A glutamate near the end of a helix marked the centre of the site, where loops from both antibody chains met it. The target was a LysM domain-containing protein from Pseudonocardiaceae, and the binder was an antibody Fv. All structures and outcomes were computed, and none was measured.

Target sequence: MAALAAAAISLVYLQASGISGVPDRTTTAHVQVGETLRDVAERSAPGSDPEAVAERISELNGLGGPDAVVRPGQALTVPDGLPAP

Starting design: VH: QVQLQQPGAELVKPGASVKLSCKASGYNFAIYWMNWVKQRPGQGLEWIGNILPHNNIINYNERFKSKATLTVDTSSSTAYMQLSSLTSDDSAVYYCARLPRYMGGGAYWGQGTLVTVSA VL: EIVMTQAAPSVPVTPGESVSISCRSSKSLLYSNGNSYLYWFLQRPGQSPQLLIYRASNRASGVPDRFSGSGSGTAFTLRISRVEAEDVGVYYCLQYVVTSSTFGAGTKLELK

Backbone model:
């Protein structure tokens, strides 16, 4: 009962934080070797649609669209969709 | 509530410059592109360019690169566009706008500043 | 440079009719994610433009469901069912990604 209630509360919280699509809060992420823009999106805001997050990352960094190529070590401003540490 | 506030009008002489302002409120000014759009009387909309305040990345329509200069003052949440070497062709309404990219949200437009270039 | 063409400069309409407004781009607006970055705006007389449709087919908040967008790539349509008097104005398509943007010349919707 408690585990299901905690999971339900977590789902409602994630859903509320993603209601407008992508979080406004931002942080910096560095592109890892072999990552695409979508890979960065999936790890920075896993509770949001990764396609939407990738579009926002491209916008925040002036990259010209979701198909932009990124390089290892590149610093990007990204939506912060992770729980606070 | 997102608002973009522009002065109503500017009267300027040919050959001079004018600096138009757009004061933003109700959102995080630093992380959204500010766009500028020209509309001559009875004519269509022309995109001039945009600027992202947090890192000062600027894009210009090539037709306006020698005419317009975009800047921001993040501390006052204000975007600026300077128009140089004014001619009668520059007489128009100039809008600032925050345009959407994803997941809905709105587009937000200022009321526009009417620039009149007259001797 | 991407050219946006709205072939009809005006469309006369009787209230209650349905109409379509076309927009074409000189290059595909379709990205690998399946989105076409095409937007529709209405500018009523004396007003700032108002967003109707984003990314080709999605209605903006508060826009009545009689407005719908369709199309992908290079050809797009705004459809207005059961036109009302307050729908008069100029309709613009816009291609917009951060680095590049172009408006169509506009299509004026007029009451007959």
């Amino acid at each position: 009962m408690a585990a299901l209630a905690a999971a339900a509360i977590s789902l409602v919280y994630l859903q509320a934080s993603g209601i407008s699509g992508v979080p406004d809060r931002t942080t910096t992420a560095h592109v890892q070797v072999g990552e695409t823009l979508r890979d960065v999106a999936e790890r920075s805001a896993p509770g949001s649609d990764p396609e939407a997050v990738a579009e926002r990352i491209s916008e925040l960094n002036g990259l010209g669209g979701p198909d932009a190529v990124v390089r290892p070590g590149q610093a990007l401003t990204v939506p912060d969709g992770l729980p606070a540490p | 509530q997102v608002q973009l506030q522009q002065p109503g009008a500017e009267l300027v002489k040919p050959g001079a410059s004018v600096k138009l302002s757009c004061k933003a409120s109700g959102y995080n000014f630093a992380i959204y592109w500010m766009n500028w759009v020209k509309q001559r009387p009875g004519q269509g909309l022309e995109w001039i360019g945009n600027i992202l305040p947090h890192n000062n990345i600027i894009n210009y329509n090539e037709r306006f690169k020698s005419k317009a200069t975009l800047t921001v003052d993040t501390s006052s949440s204000t975007a600026y566009m300077q128009l140089s070497s004014l001619t009668s062709d520059d007489s128009a309404v100039y809008y600032c706008a925050r345009l959407p990219r994803y997941m809905g949200g709105g587009a937000y437009w200022g009321q526009g500043t009417l620039v009149t270039v007259s001797a | 440079e991407i050219v946006m063409t709205q072939a009809a400069p005006s469309v006369p309409v009787t209230p209650g009719e349905s109409v379509s407004i076309s927009c074409r781009s000189s290059k595909s607006l379709l990205y690998s994610n399946g989105n076409s970055y095409l937007y529709w705006f209405l500018q009523r007389p004396g007003q700032s433009p108002q967003l109707l449709i984003y990314r080709a087919s999605n209605r903006a908040s508060g826009v009545p469901d009689r407005f719908s967008g369709s199309g992908s790539g290079t050809a797009f349509t705004l459809r207005i069912s059961r036109v009302e008097a307050e729908d008069v104005g100029v309709y613009y398509c816009l291609q917009y990604v951060v680095t590049s943007s172009t408006f169509g010349a506009g299509t004026k919707l007029e009451l007959k």

Binder residues carry the prefix HC (heavy chain) or LC (light chain), and unprefixed residues belong to the target. Numbering is sequential along each chain. Initially, the central glutamate, E59, touched HC W33, HC R101 and LC V98. The heavy chain also reached D24, R56 and L60, while the light chain covered E51, E55, P66 and D67.

The first mutant, Y to Q at HC position 32, was predicted to be detrimental. The tyrosine had hydrogen-bonded to D24, whereas glutamine only grazed R56. Although polar, glutamine apparently could not place a donor where the rigid ring had held one.

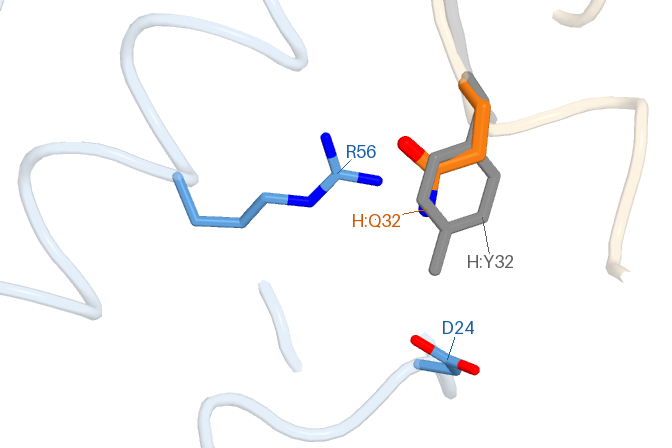
Y to Q at HC position 32, with the old side chain gray, the new one orange, and target D24 and R56 blue. Each close-up shows one of several predicted models, with close polar atoms joined by dashes; the description keeps to bonds found in a majority of the models.

The R to L change at HC position 101 seemed to help predicted binding and entered the working design. Leucine kept the packing against E59 and added a hydrogen bond to it through its own backbone, while HC Y32 gained contact with R56. A positive charge thus appeared unnecessary here, despite the neighbouring acid.

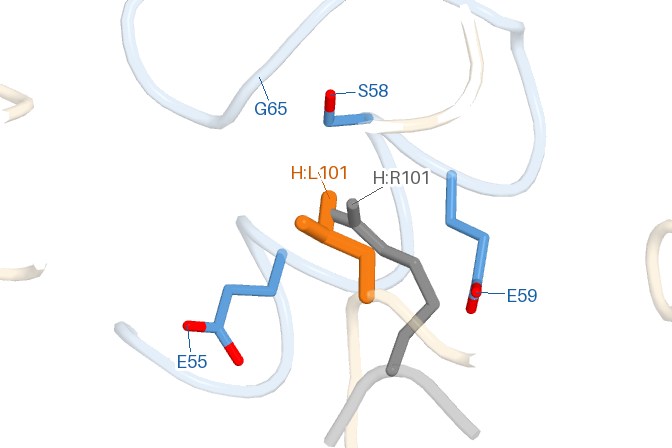
R to L at HC position 101, with target E55, S58, E59 and G65.

Computed against the working design, N to F at HC position 55 was strongly negative for binding. The asparagine had only brushed L60. The mutant could not be placed reliably on the target, so its contacts offered no explanation.

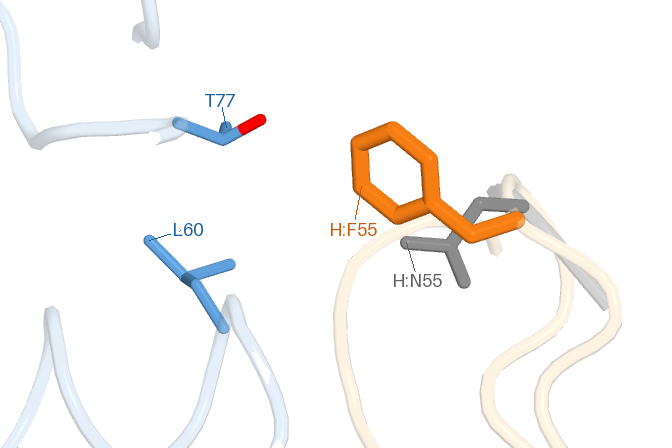
N to F at HC position 55, with target L60 and T77.

When L to H at HC position 101 was introduced, predicted binding declined. Histidine still lay against E59 but lost the backbone hydrogen bond, and contacts from HC Y32 to R56 and LC V97 to G64 disappeared. An aliphatic side chain probably fitted better than either polar alternative, and leucine stayed.

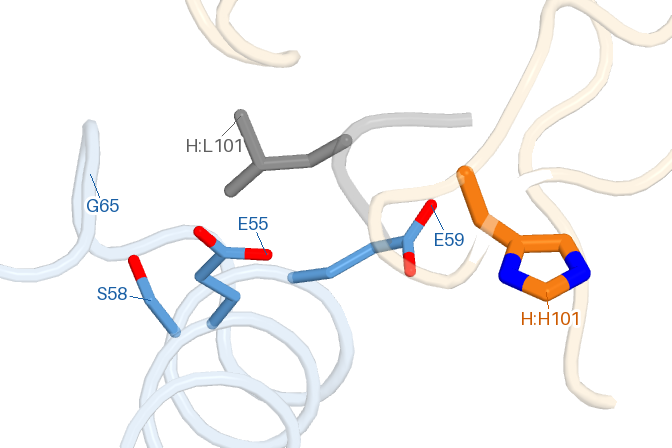
L to H at HC position 101, with target E55, S58, E59 and G65.

Modelled binding with N to L at LC position 33 worsened sharply. Both residues rested against E51, but LC N35 lost a hydrogen bond to E55, LC Y31 left D67, and LC T99 left G64. Leucine may have unsettled the loop facing this acidic surface.

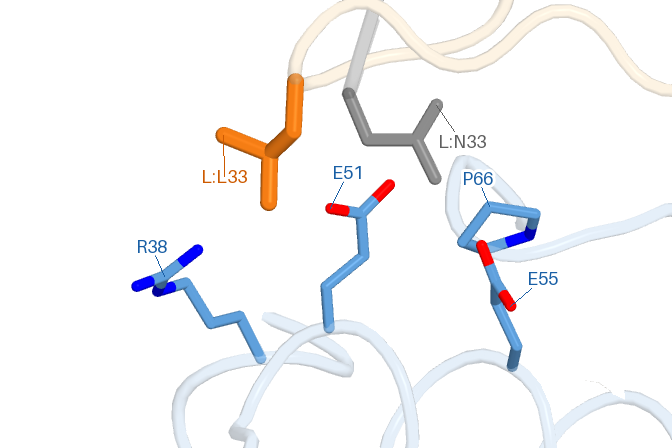
N to L at LC position 33, with target R38, E51, E55 and P66.

The mutant with Y to V at LC position 37 was predicted to be highly detrimental. Tyrosine had hydrogen-bonded to E55 and packed against E55 and P66. Valine, shorter and without a hydroxyl, made no lasting contact, and LC N35 lost hydrogen bonds to E51 and E55.

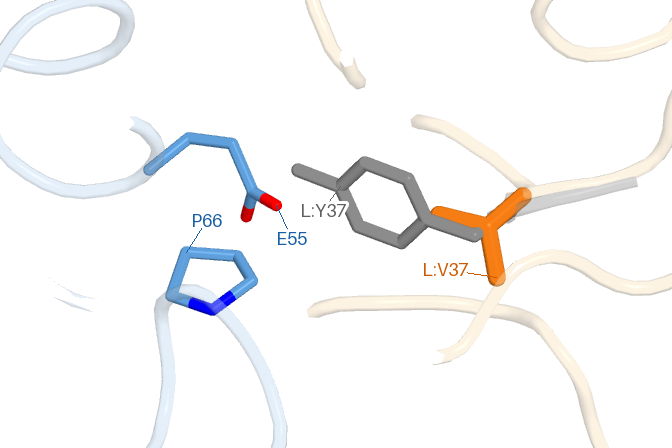
Y to V at LC position 37, with target E55 and P66.

The N to G change at LC position 33 seemed to hurt predicted binding. Glycine scarcely reached E51, against which asparagine had packed, and LC T99 lost G64. Together with the leucine result, this suggested a preference for a small polar side chain.

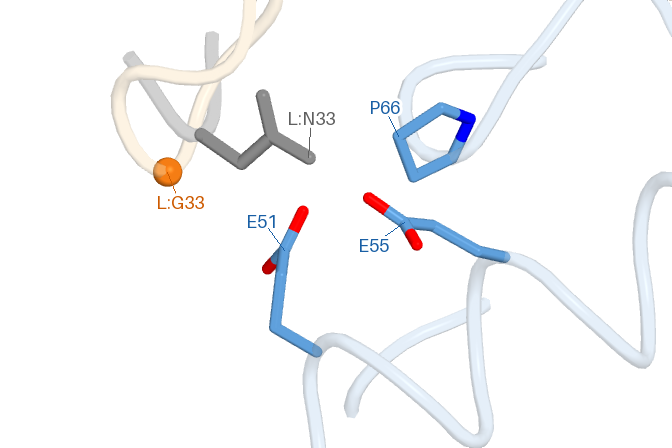
N to G at LC position 33, with target E51, E55 and P66.

Computed against the working design, M to Y at HC position 103 was positive for binding, and it was carried forward with HC L101. Neither methionine nor tyrosine touched the target consistently in this comparison, so the contacts did not explain the gain.

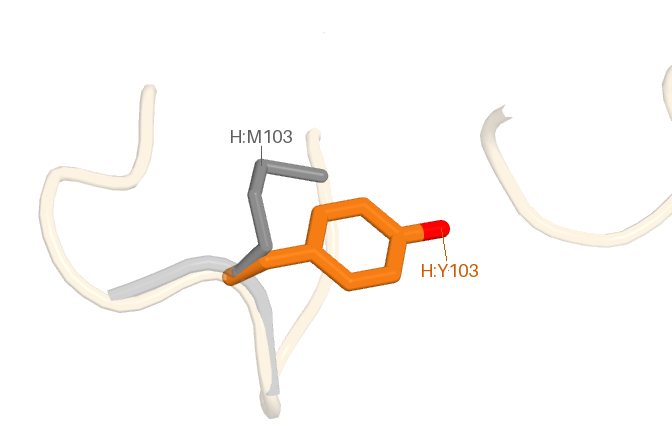
M to Y at HC position 103, with no target residue near enough to be drawn.

When Y to W at HC position 102 was introduced, modelled binding declined. Tyrosine had hydrogen-bonded to the V22 backbone and packed against V22, A52, E55 and R56. Tryptophan lay across E55, S58, E59, G65 and P66, with its backbone bonded to E59. HC L101 lost its own bond to E59, and LC R55 lost a salt bridge with target E55, suggesting that the larger ring disturbed its neighbours.

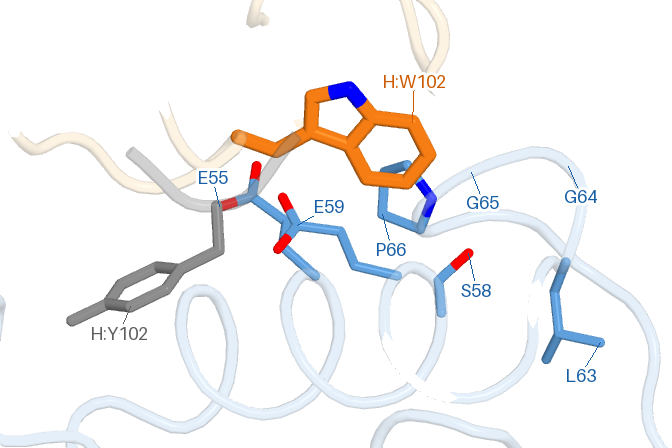
Y to W at HC position 102, with target residues including E55, S58, E59 and P66.

Predicted binding with Y to T at LC position 37 worsened greatly. The hydrogen bond to E55 and the packing against E55 and P66 vanished, and new heavy-chain contacts did not compensate. Threonine has a hydroxyl yet fared poorly, as valine had, which implied that the reach of the ring mattered.

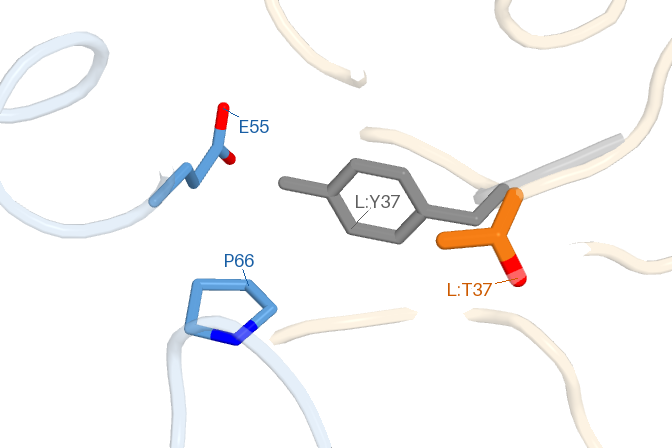
Y to T at LC position 37, with target E55 and P66.

For the mutant with P to S at HC position 100, the computed verdict was detrimental. Serine hydrogen-bonded to E59, which proline had hardly touched, but packing was lost between HC W33 and G62, HC H54 and T77, and HC L101 and E59. Proline's restraint on the loop was probably worth more than the added bond.

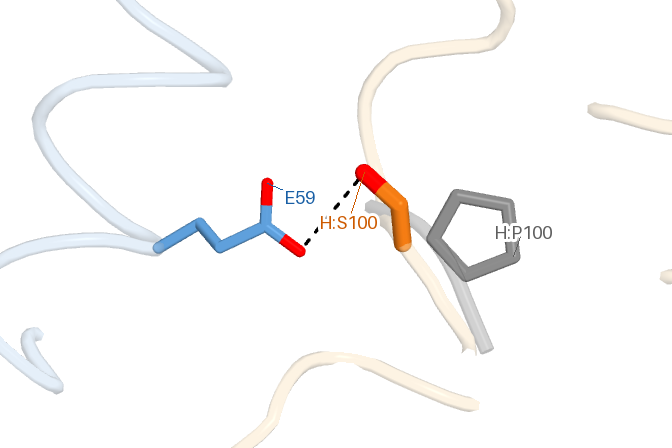
P to S at HC position 100, with target E59.

The Y to F change at HC position 102 seemed to do little to predicted binding, and tyrosine was retained. Phenylalanine gave up the hydrogen bond to V22, packed against E55, E59 and G65, and bonded to E59 through its backbone. Given the tryptophan result, ring size appeared more important than the hydroxyl.

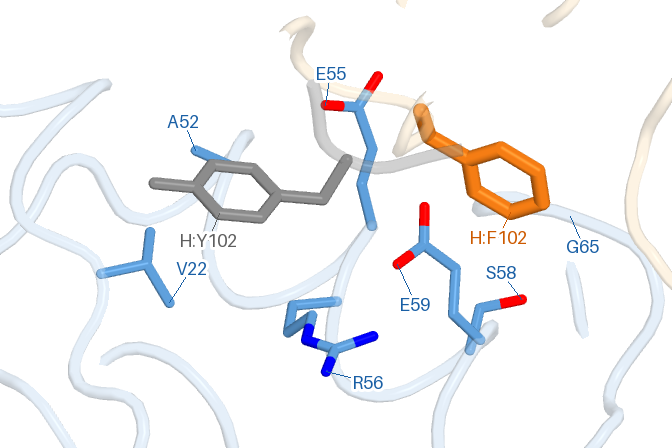
Y to F at HC position 102, with target residues including V22, E55, E59 and G65.

Computed against the working design, W to F at HC position 33 was negative for binding. Tryptophan had hydrogen-bonded to the E59 backbone and rested against E59 and G62. Phenylalanine kept only the E59 packing, and HC L101 also lost its bond to that residue. The missing indole NH was a likely cause.

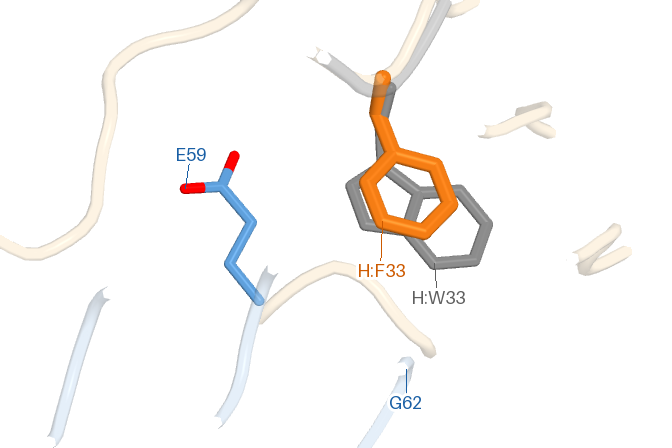
W to F at HC position 33, with target E59 and G62.

When N to K at LC position 35 and A to Q at LC position 60 were introduced together, predicted binding improved, and both joined the working design. Asparagine had by then only skimmed E51 and E55, whereas lysine formed salt bridges with both. Neither residue at LC position 60 engaged the target steadily, and several heavy-chain contacts shifted. Charge pairing was a plausible explanation, but neither substitution was tested alone.

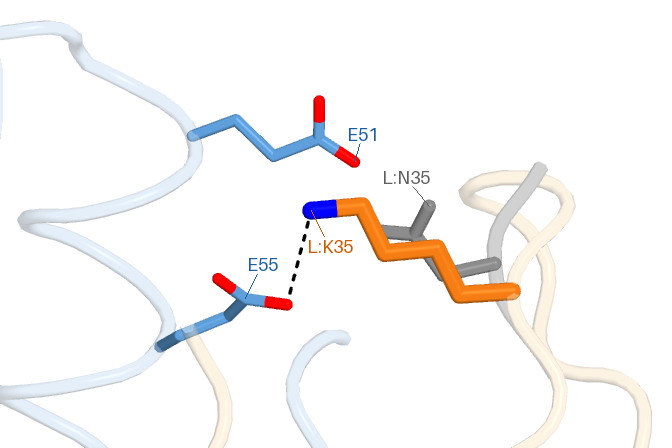
N to K at LC position 35, with target E51 and E55.

Modelled binding with Y to K at HC position 103 worsened markedly. In the working design, the tyrosine now lay against V22, A52 and R56. Lysine held none of these contacts, and HC Y102 lost hydrogen bonds to E59 and G64. A positive charge may have been poorly suited to two nonpolar residues and an arginine.

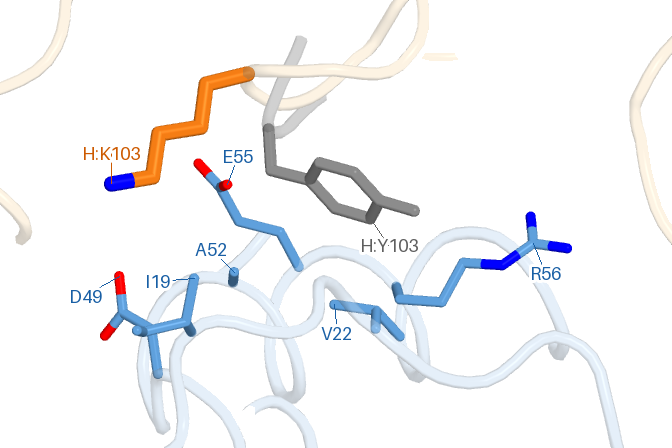
Y to K at HC position 103, with target residues including V22, A52 and R56.

The best design overall combined R to L at HC position 101, M to Y at HC position 103, N to K at LC position 35 and A to Q at LC position 60. It was predicted to bind far better than the starting design, with a confidently modelled interface.

Final design: VH: QVQLQQPGAELVKPGASVKLSCKASGYNFAIYWMNWVKQRPGQGLEWIGNILPHNNIINYNERFKSKATLTVDTSSSTAYMQLSSLTSDDSAVYYCARLPLYYGGGAYWGQGTLVTVSA VL: EIVMTQAAPSVPVTPGESVSISCRSSKSLLYSNGKSYLYWFLQRPGQSPQLLIYRASNRQSGVPDRFSGSGSGTAFTLRISRVEAEDVGVYYCLQYVVTSSTFGAGTKLELK

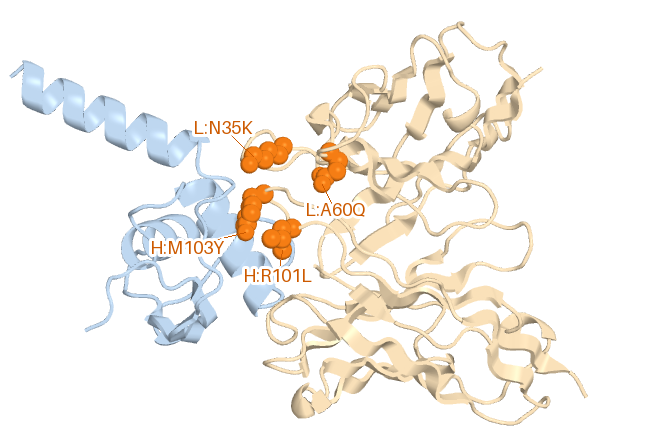
The final complex, with the target pale blue, the binder pale orange and the substituted side chains as orange spheres.

Around target E59 and its helix, the predictions favored uncharged packing residues: tryptophan at HC 33 to bond to the backbone, leucine at HC 101, tyrosine or phenylalanine at HC 102, and tyrosine at HC 103, with proline preserved at HC 100. Opposite E51 and E55, they favored tyrosine at LC 37, asparagine at LC 33 and lysine at LC 35, the last assessed only alongside LC Q60. Target D24 was better served by tyrosine than by glutamine at HC 32.

The predictions weighed most heavily against short side chains at LC 37, leucine at LC 33, phenylalanine at HC 55 and lysine at HC 103. They also disfavored a larger ring at HC 102, a smaller one at HC 33, polar residues at HC 101, and trading the proline at HC 100 for a serine hydrogen bond.